Designing a minibinder against NusB

A binding site that mixes oily side chains with charges of both signs poses an awkward chemical problem: a binder has to cover the nonpolar parts without stranding polar groups away from water. The target here, the transcription antitermination protein NusB from Thiohalophilus, offers such a surface. All structures and binding effects below are computed estimates that await experimental testing.

Target sequence: MKSSSRSRARRLAMQGLYEWQLSGNTIDKIIGQYAVDQQMRNVDEAYFRELSNGVAEHSDELDQSITAYITRPYDEIDPVEKAVLRLGAFELKFKPEVPYRVIINEAVELAKTFGAEASHKFINGVMDKLAAELRGIEMQAHKSKKF

Starting minibinder, 94 residues: NKKNVMILLHPFIGELNEGDDDDDEDTLKYLEKKAKKVKGYEEASKIVEKNLAAYKEYIKNKDSDDEEKVEKLKEKIKKGVKEIKKLVEKLYKQ

Folding the sequences together gives this model.
């Protein structure tokens, strides 16, 4: 139940960030509109707000982390892919209680739902590199369990 | 402008592709409101209205014993979501 409500929160946060990137509106206005539209049914609203606000507050820092692992200019990255990467980077950096494998899987699933045909492969590649940087100890422990 | 159309199309990708449908009536109301806002862009409006019609028919028939009809409606919705995603990609690349 709660993990499903958090998955819905990630989806809405990604959609809000997509709109934020394209519209010029503040994240506060977008969050407020989403709450009015009744999109909050079965959504962890507190987590949706935390993700949306957190990405907007830390966007420069998150972008620095992301651009280390891409070869294209950042402004040529698709708006869906950019929103998914920002969201995933935020969780990797600021939500240590969320397992890195959950964060990557959720990001890949968002890319499959909203992105272009190849988006999920791109997202998975970048997220793997981000996780290796930000969650290296956790990743090493997980790989050791696979013996 | 194209950015506004891209924003307006995004709910049709997310809500129609979600799968679990306890909230179908609320989802339909939300999407109908968004469809009104897209009417200023003919290509987008045409695709959106076709998908909305398929979704309305699905809601009407989802508990039907005619499993083939229900499955055809699901495929129609899935195809329509792919068309919307292609339109968003086209708008972004312009």
């Amino acid at each position: 139940m709660k993990s499903s409500s958090r998955s819905r929160a990630r989806r809405l946060a990604m959609q809000g960030l997509y709109e934020w990137q394209l519209s010029g509106n503040t994240i506060d206005k977008i969050i407020g509109q989403y709450a009015v539209d009744q999109q909050m049914r079965n959504v962890d609203e507190a987590y949706f707000r935390e993700l949306s606000n957190g990405v907007a507050e830390h966007s420069d820092e998150l972008d620095q982390s992301i651009t280390a692992y891409i070869t294209r200019p950042y402004d040529e990255i698709d708006p869906v892919e950019k929103a998914v990467l920002r969201l995933g980077a935020f969780e990797l950096k600021f939500k240590p209680e969320v397992p890195y494998r959950v964060i990557i899987n959720e990001a890949v699933e968002l890319a499959k739902t909203f992105g272009a045909e190849a988006s999920h492969k791109f997202i998975n590649g970048v997220m793997d590199k981000l996780a290796a940087e930000l969650r290296g100890i956790e990743m090493q422990a997980h790989k050791s369990k696979k013996f | 402008n194209k950015k506004n159309v891209m924003i307006l199309l995004h709910p049709f990708i997310g809500e129609l592709n979600e799968g679990d449908d306890d909230d179908d009536e609320d989802t339909l109301k939300y999407l109908e409101k968004k469809a009104k806002k897209v009417k200023g862009y003919e290509e987008a409006s045409k695709i959106v209205e076709k998908n909305l019609a398929a979704y309305k028919e699905y809601i009407k028939n989802k508990d039907s014993d005619d499993e083939e009809k229900v499955e055809k409606l699901k495929e129609k919705i899935k195809k329509g979501v792919k068309e919307i995603k292609k339109l968003v990609e086209k708008l972004y690349k312009q």

Each variant carries one or two swaps in the binder and is compared with the template, the best design so far.

Variant 1. Problem: On binder helix 4, Lys85 hydrogen-bonds to the backbone of target Lys112, Thr113 and Gly115 and rests against Phe114, while Val88 grazes target Tyr18. What do K85R and V88A do? Solution: Predicted binding is reduced, and the template stays. Arg85 keeps only the hydrogen bond to target Thr113 and leans on Gly115, and Ala88 has no lasting contact. Arginine's larger tip may fit this backbone poorly, though the smaller residue at 88 could also contribute.

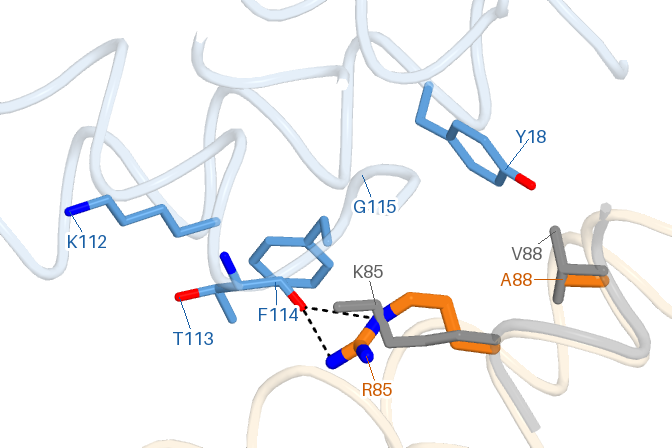
K85R and V88A near target Tyr18 and Lys112 to Gly115, with old side chains gray, new ones orange and target residues blue. Dashes in these pictures mark polar contacts in a single prediction; only those that persist from model to model count as bonds in the text.

Variant 2. Problem: Ile7 on binder helix 1 touches target Glu19, Leu22 and Ser23. Tyr92 on helix 4 meets target Asp78 and Pro79 and hydrogen-bonds to the Ile77 backbone. How do I7D and Y92W fare? Solution: The predicted effect is strongly negative, so neither is kept. The binder cannot be placed reliably, leaving its contacts unknown. An acid beside target Glu19 and Leu22 is a plausible liability, but so is tryptophan's bulk.

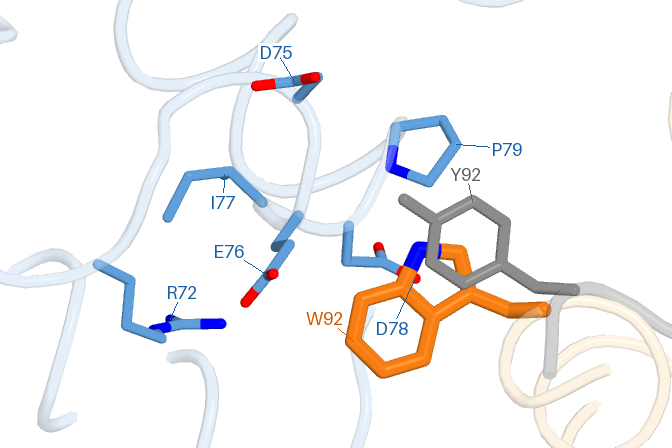
Y92W, laid onto the earlier design's pose, near target Ile77, Asp78 and Pro79.

Variant 3. Problem: Pro11 in binder helix 1 only brushes target Gln15. What follows from P11K? Solution: Predicted binding is improved, and this becomes the template. Lys11 forms a salt bridge with target Glu19 and lies against Tyr34, although binder Ile7 and Tyr92 shed some contacts. The gain probably reflects lysine's reach and charge, and removing proline may also steady the helix.

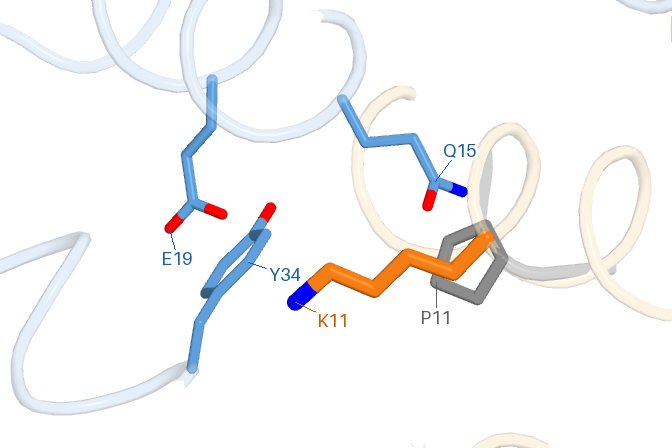
P11K beside target Gln15, Glu19 and Tyr34.

Variant 4. Problem: Lys3, early in binder helix 1, makes glancing contact with target Leu22. Does reversing its charge with K3D matter? Solution: Predicted binding is sharply reduced, so Lys3 stays. Asp3 finds no steady partner and the binder shifts. Binder Met6 and Ile7 both leave target Leu22, with Met6 moving onto target Tyr18 and Glu19. Added negative charge may be unwelcome on the helix facing Glu19, but the old contact alone does not explain so large a loss.

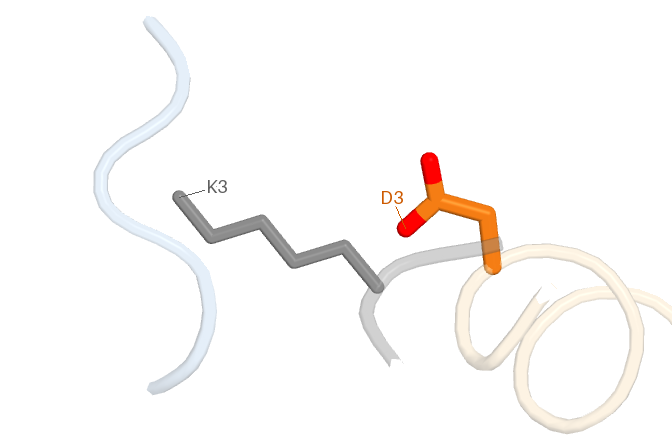
K3D, with the old binder laid onto the new pose and no target residue close enough to draw.

Variant 5. Problem: Binder His10 sits against target Met14, Gln15, Tyr18 and Phe114, while Glu89 on helix 4 just reaches target Ala116. What comes of H10L with E89R? Solution: The predicted effect is positive, and both swaps enter the template. Leu10 nestles against target Gln15, Tyr18 and Phe114, Arg89 settles on target Ala116, and binder Ile7 picks up target Tyr18. Leucine plausibly suits this aromatic patch better than polar histidine, but the two swaps cannot be credited separately.

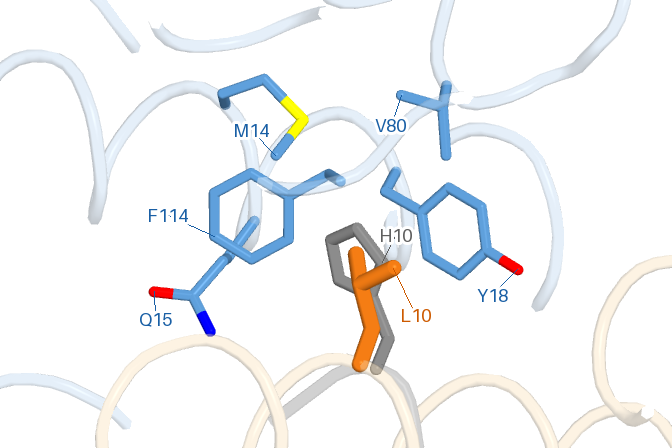
H10L among target Met14, Gln15, Tyr18, Val80 and Phe114.

Variant 6. Problem: Binder Lys85 still hydrogen-bonds to the backbone of target Lys112, Thr113 and Gly115, and binder Tyr92 rests on target Pro79. What happens when K85L and Y92F remove their polar groups? Solution: Predicted binding is essentially unchanged, and the template stands. Leu85 touches target Phe114, and Phe92 retains target Pro79. Nonpolar contact, including a new one between binder Leu10 and target Met14, may offset the lost hydrogen bonds.

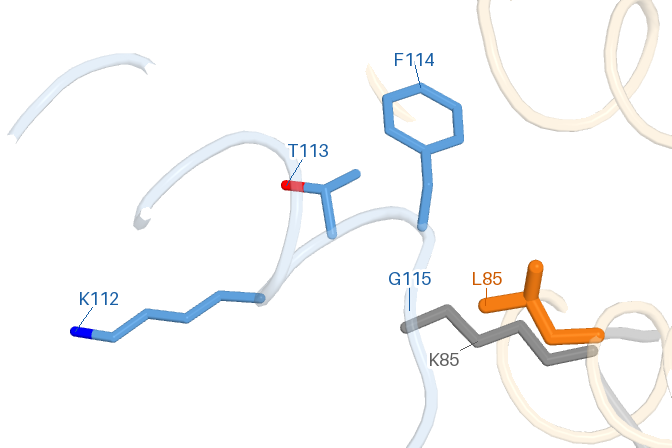
K85L beside target Lys112, Thr113, Phe114 and Gly115.

Variant 7. Problem: Binder Lys11 pairs with target Glu19 and touches Tyr34, while binder Lys85 holds the backbone around target Thr113. How does the design respond to K11Y and K85Y? Solution: The predicted effect is strongly negative, and both lysines remain. Tyr11 hydrogen-bonds to target Glu19 and Tyr34, and Tyr85 to target Asp78 and the Ala116 backbone. However, the pose shifts and binder Arg89 loses target Ala116. The missing salt bridge or the difficulty of fitting the rings may outweigh the new bonds.

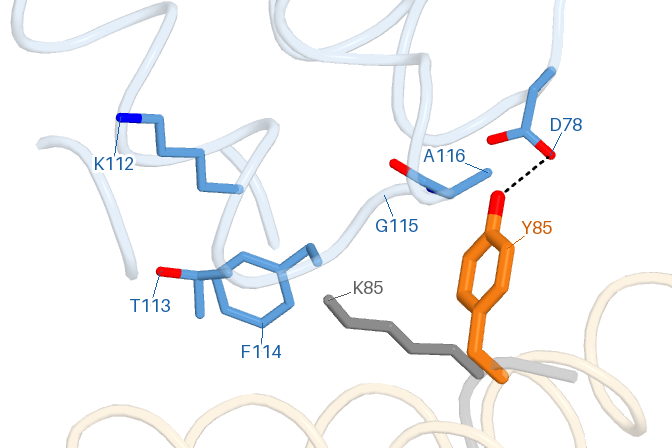
K85Y with target Asp78 and Lys112 to Ala116.

Variant 8. Problem: Gly19 lies in a binder loop with no stable target contact, and binder Tyr92 leans on target Pro79. What is the effect of G19L and Y92E? Solution: Predicted binding is improved, and both are carried forward. Leu19 also lacks a steady partner. Glu92 hydrogen-bonds to target Tyr18 and lies against it and Pro79, while binder Arg89 gains a bond to the target Phe114 backbone. These bonds may outweigh repulsion between Glu92 and nearby target Asp78, although Leu19 could also help by restricting the loop.

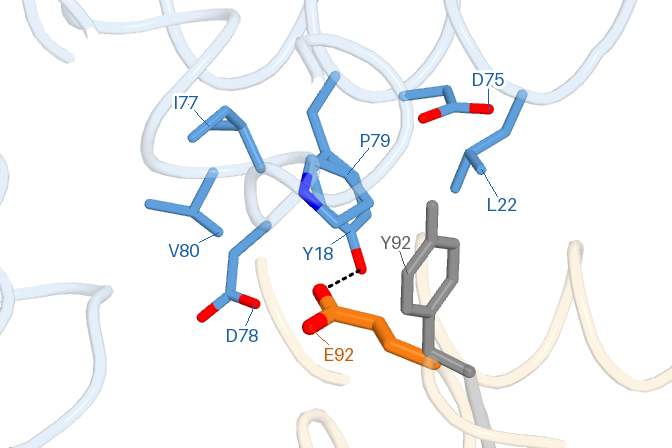
Y92E near target Tyr18, Asp78 and Pro79.

Variant 9. Problem: On binder helix 1, Leu10 contacts target Tyr18 and Phe114, and Asn17 contacts target Thr113. Where do L10Y and N17E lead? Solution: The predicted effect is negative, so the template is retained. Tyr10 keeps both aromatic neighbours and adds target Val80, while Glu17 still meets target Thr113. With salt bridges also appearing in the binder loop, the contacts do not explain the decline. Burying tyrosine's hydroxyl or adding a charge at 17 may carry a cost.

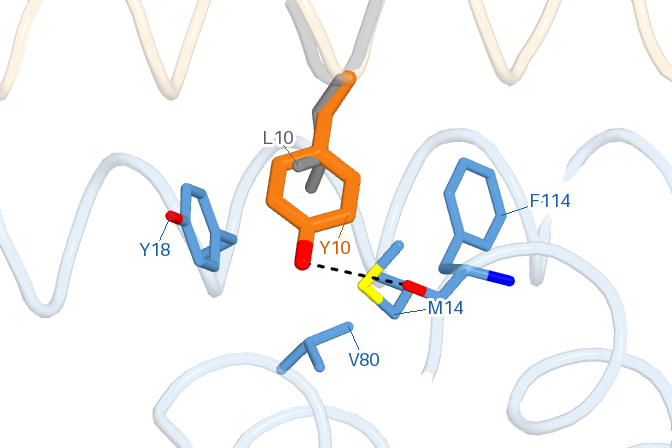
L10Y among target Met14, Tyr18, Val80 and Phe114.

Variant 10. Problem: Binder Glu15 forms a salt bridge with target Arg11 and touches Gln39, and Glu18 in the binder loop hydrogen-bonds to target Ser3. What do E15D and E18L change? Solution: Predicted binding is about the same, and neither is adopted. The shorter Asp15 loses the bridge and only skims target Gln39, while Leu18 lies along target Arg11. New helix 1 contacts with target Met14, Gln15 and Leu22 may compensate.

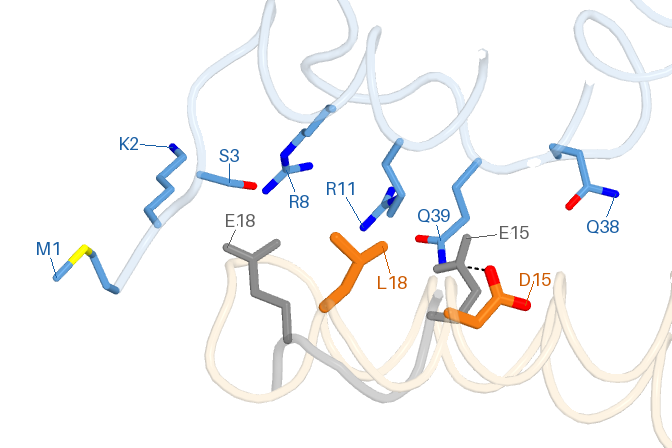
E15D and E18L near target Ser3, Arg8, Arg11 and Gln39.

Variant 11. Problem: Tyr30 on binder helix 2 rests against target Asp37, whereas binder Tyr41, in a loop, has no steady target partner. How do Y30F and Y41N perform? Solution: The predicted effect is neutral, leaving the template in place. Phe30 contacts target Asp37 and Gln38, and Asn41 remains unengaged. The hydroxyl at 30 appears dispensable.

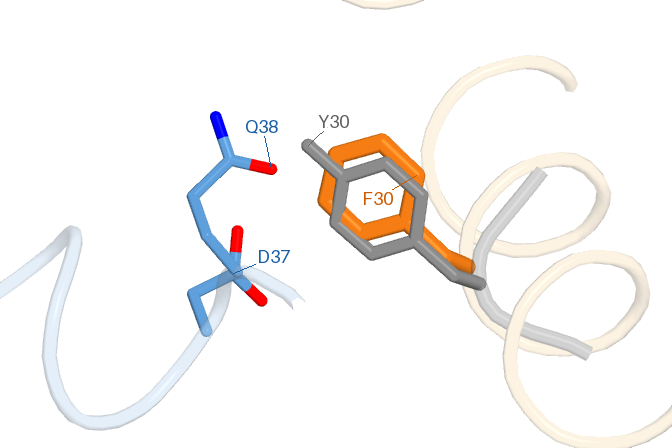
Y30F beside target Asp37 and Gln38.

Variant 12. Problem: Met6 on binder helix 1 lies across target Tyr18 and Leu22, and binder Tyr30 touches target Asp37. What if M6Q accompanies Y30F? Solution: Predicted binding is effectively unchanged, as is the template. Gln6 keeps methionine's neighbours and hydrogen-bonds to target Tyr18, while Phe30 meets target Gln38 and Gln39. Glutamine's similar length probably lets it cover the same surface.

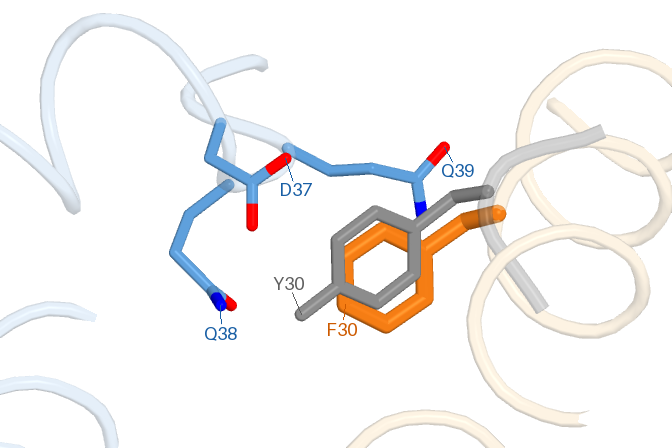
Y30F with target Asp37, Gln38 and Gln39.

Variant 13. Problem: Asp23 in the binder loop touches target Arg41, and Asp26 on helix 2 grazes target Gln39. What does lengthening both with D23E and D26Q do? Solution: Predicted binding holds roughly level, and the swaps are set aside. Glu23 stays against target Arg41, and Gln26 makes fuller contact with target Gln39. The partners are the same, which suggests that extra reach buys little here.

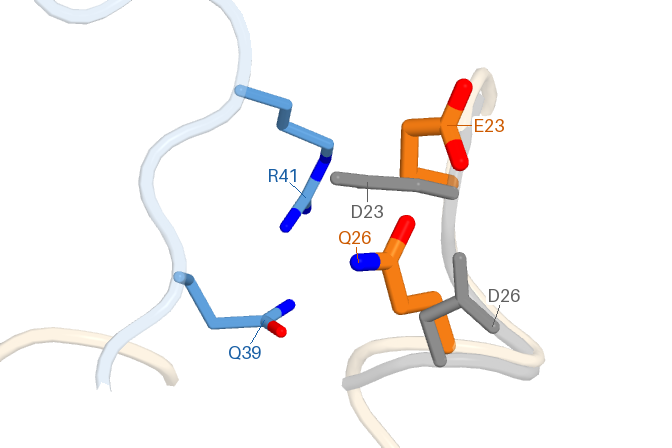
D23E and D26Q beside target Gln39 and Arg41.

Variant 14. Problem: Binder Lys85 now hydrogen-bonds to the backbone of target Lys112 and Thr113. What does K85Y do alone? Solution: Predicted binding is greatly reduced, and lysine stays. Tyr85 gives up those bonds, lying along target Phe114 to Ala116 and bonding to the Ala116 backbone. Binder Arg89 trades its bond to target Phe114 for a salt bridge with Asp78. The ring probably disrupts the local fit, and this swap could account for much of the loss in variant 7.

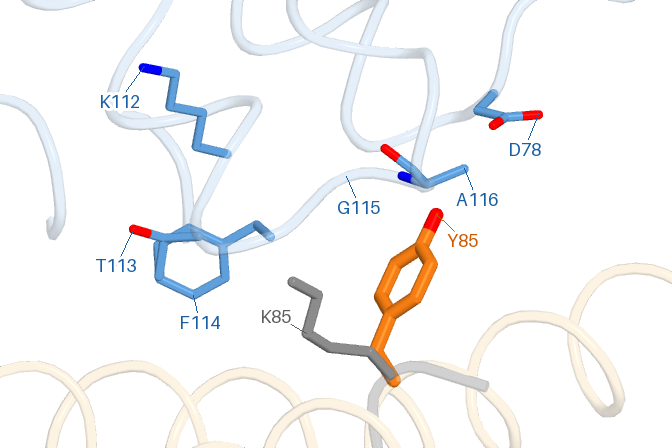
K85Y near target Asp78 and Lys112 to Ala116.

Variant 15. Problem: On binder helix 2, Tyr30 contacts target Asp37, and Lys33 has no lasting target contact. What results from Y30E and K33N? Solution: The predicted effect is roughly neutral, so the template is kept. Glu30 only brushes target Asp37 and Gln39, and binder Lys34 loses its salt bridge with that aspartate. This part of the interface seems to contribute little.

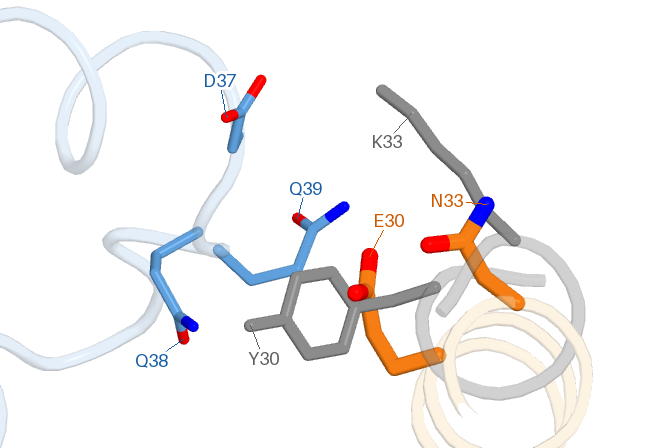
Y30E and K33N near target Asp37, Gln38 and Gln39.

The best design overall is variant 8, which carries H10L, P11K, G19L, E89R and Y92E. Its predicted binding is greatly improved over the start, and its interface is modelled with confidence.

Final sequence: NKKNVMILLLKFIGELNELDDDDDEDTLKYLEKKAKKVKGYEEASKIVEKNLAAYKEYIKNKDSDDEEKVEKLKEKIKKGVKEIKKLVRKLEKQ

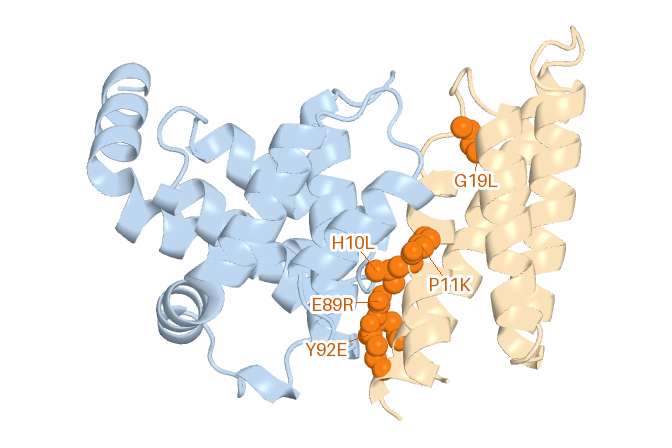
The final complex, with the target pale blue, the binder pale orange and side chains that differ from the start as orange spheres.

The predictions favor an interface carried by binder helices 1 and 4. On helix 1, they favor a nonpolar leucine at 10 against target Tyr18 and Phe114, although that evidence comes from paired swaps. Single swaps support lysine at 3 and 11. In the final model, Lys3 hydrogen-bonds to the target Leu22 backbone, and Lys11 lies on target Tyr34, now pairing with Asp37 instead of Glu19.

On helix 4, the favored combination puts Lys85 and Arg89 along the target backbone from Lys112 to Gly115, with Glu92 hydrogen-bonded to target Tyr18. Shape seems to matter more than charge at 85, since leucine is tolerated alongside Y92F. Binder positions 6, 15, 18, 23, 26 and 30 accept the swaps tried with little predicted change.

The predictions argue most clearly against aspartate at binder position 3 and tyrosine at 85. They also disfavor the pairs I7D with Y92W, K85R with V88A, and L10Y with N17E. Larger rings at this interface deserve caution, even when the model shows them making extra contacts.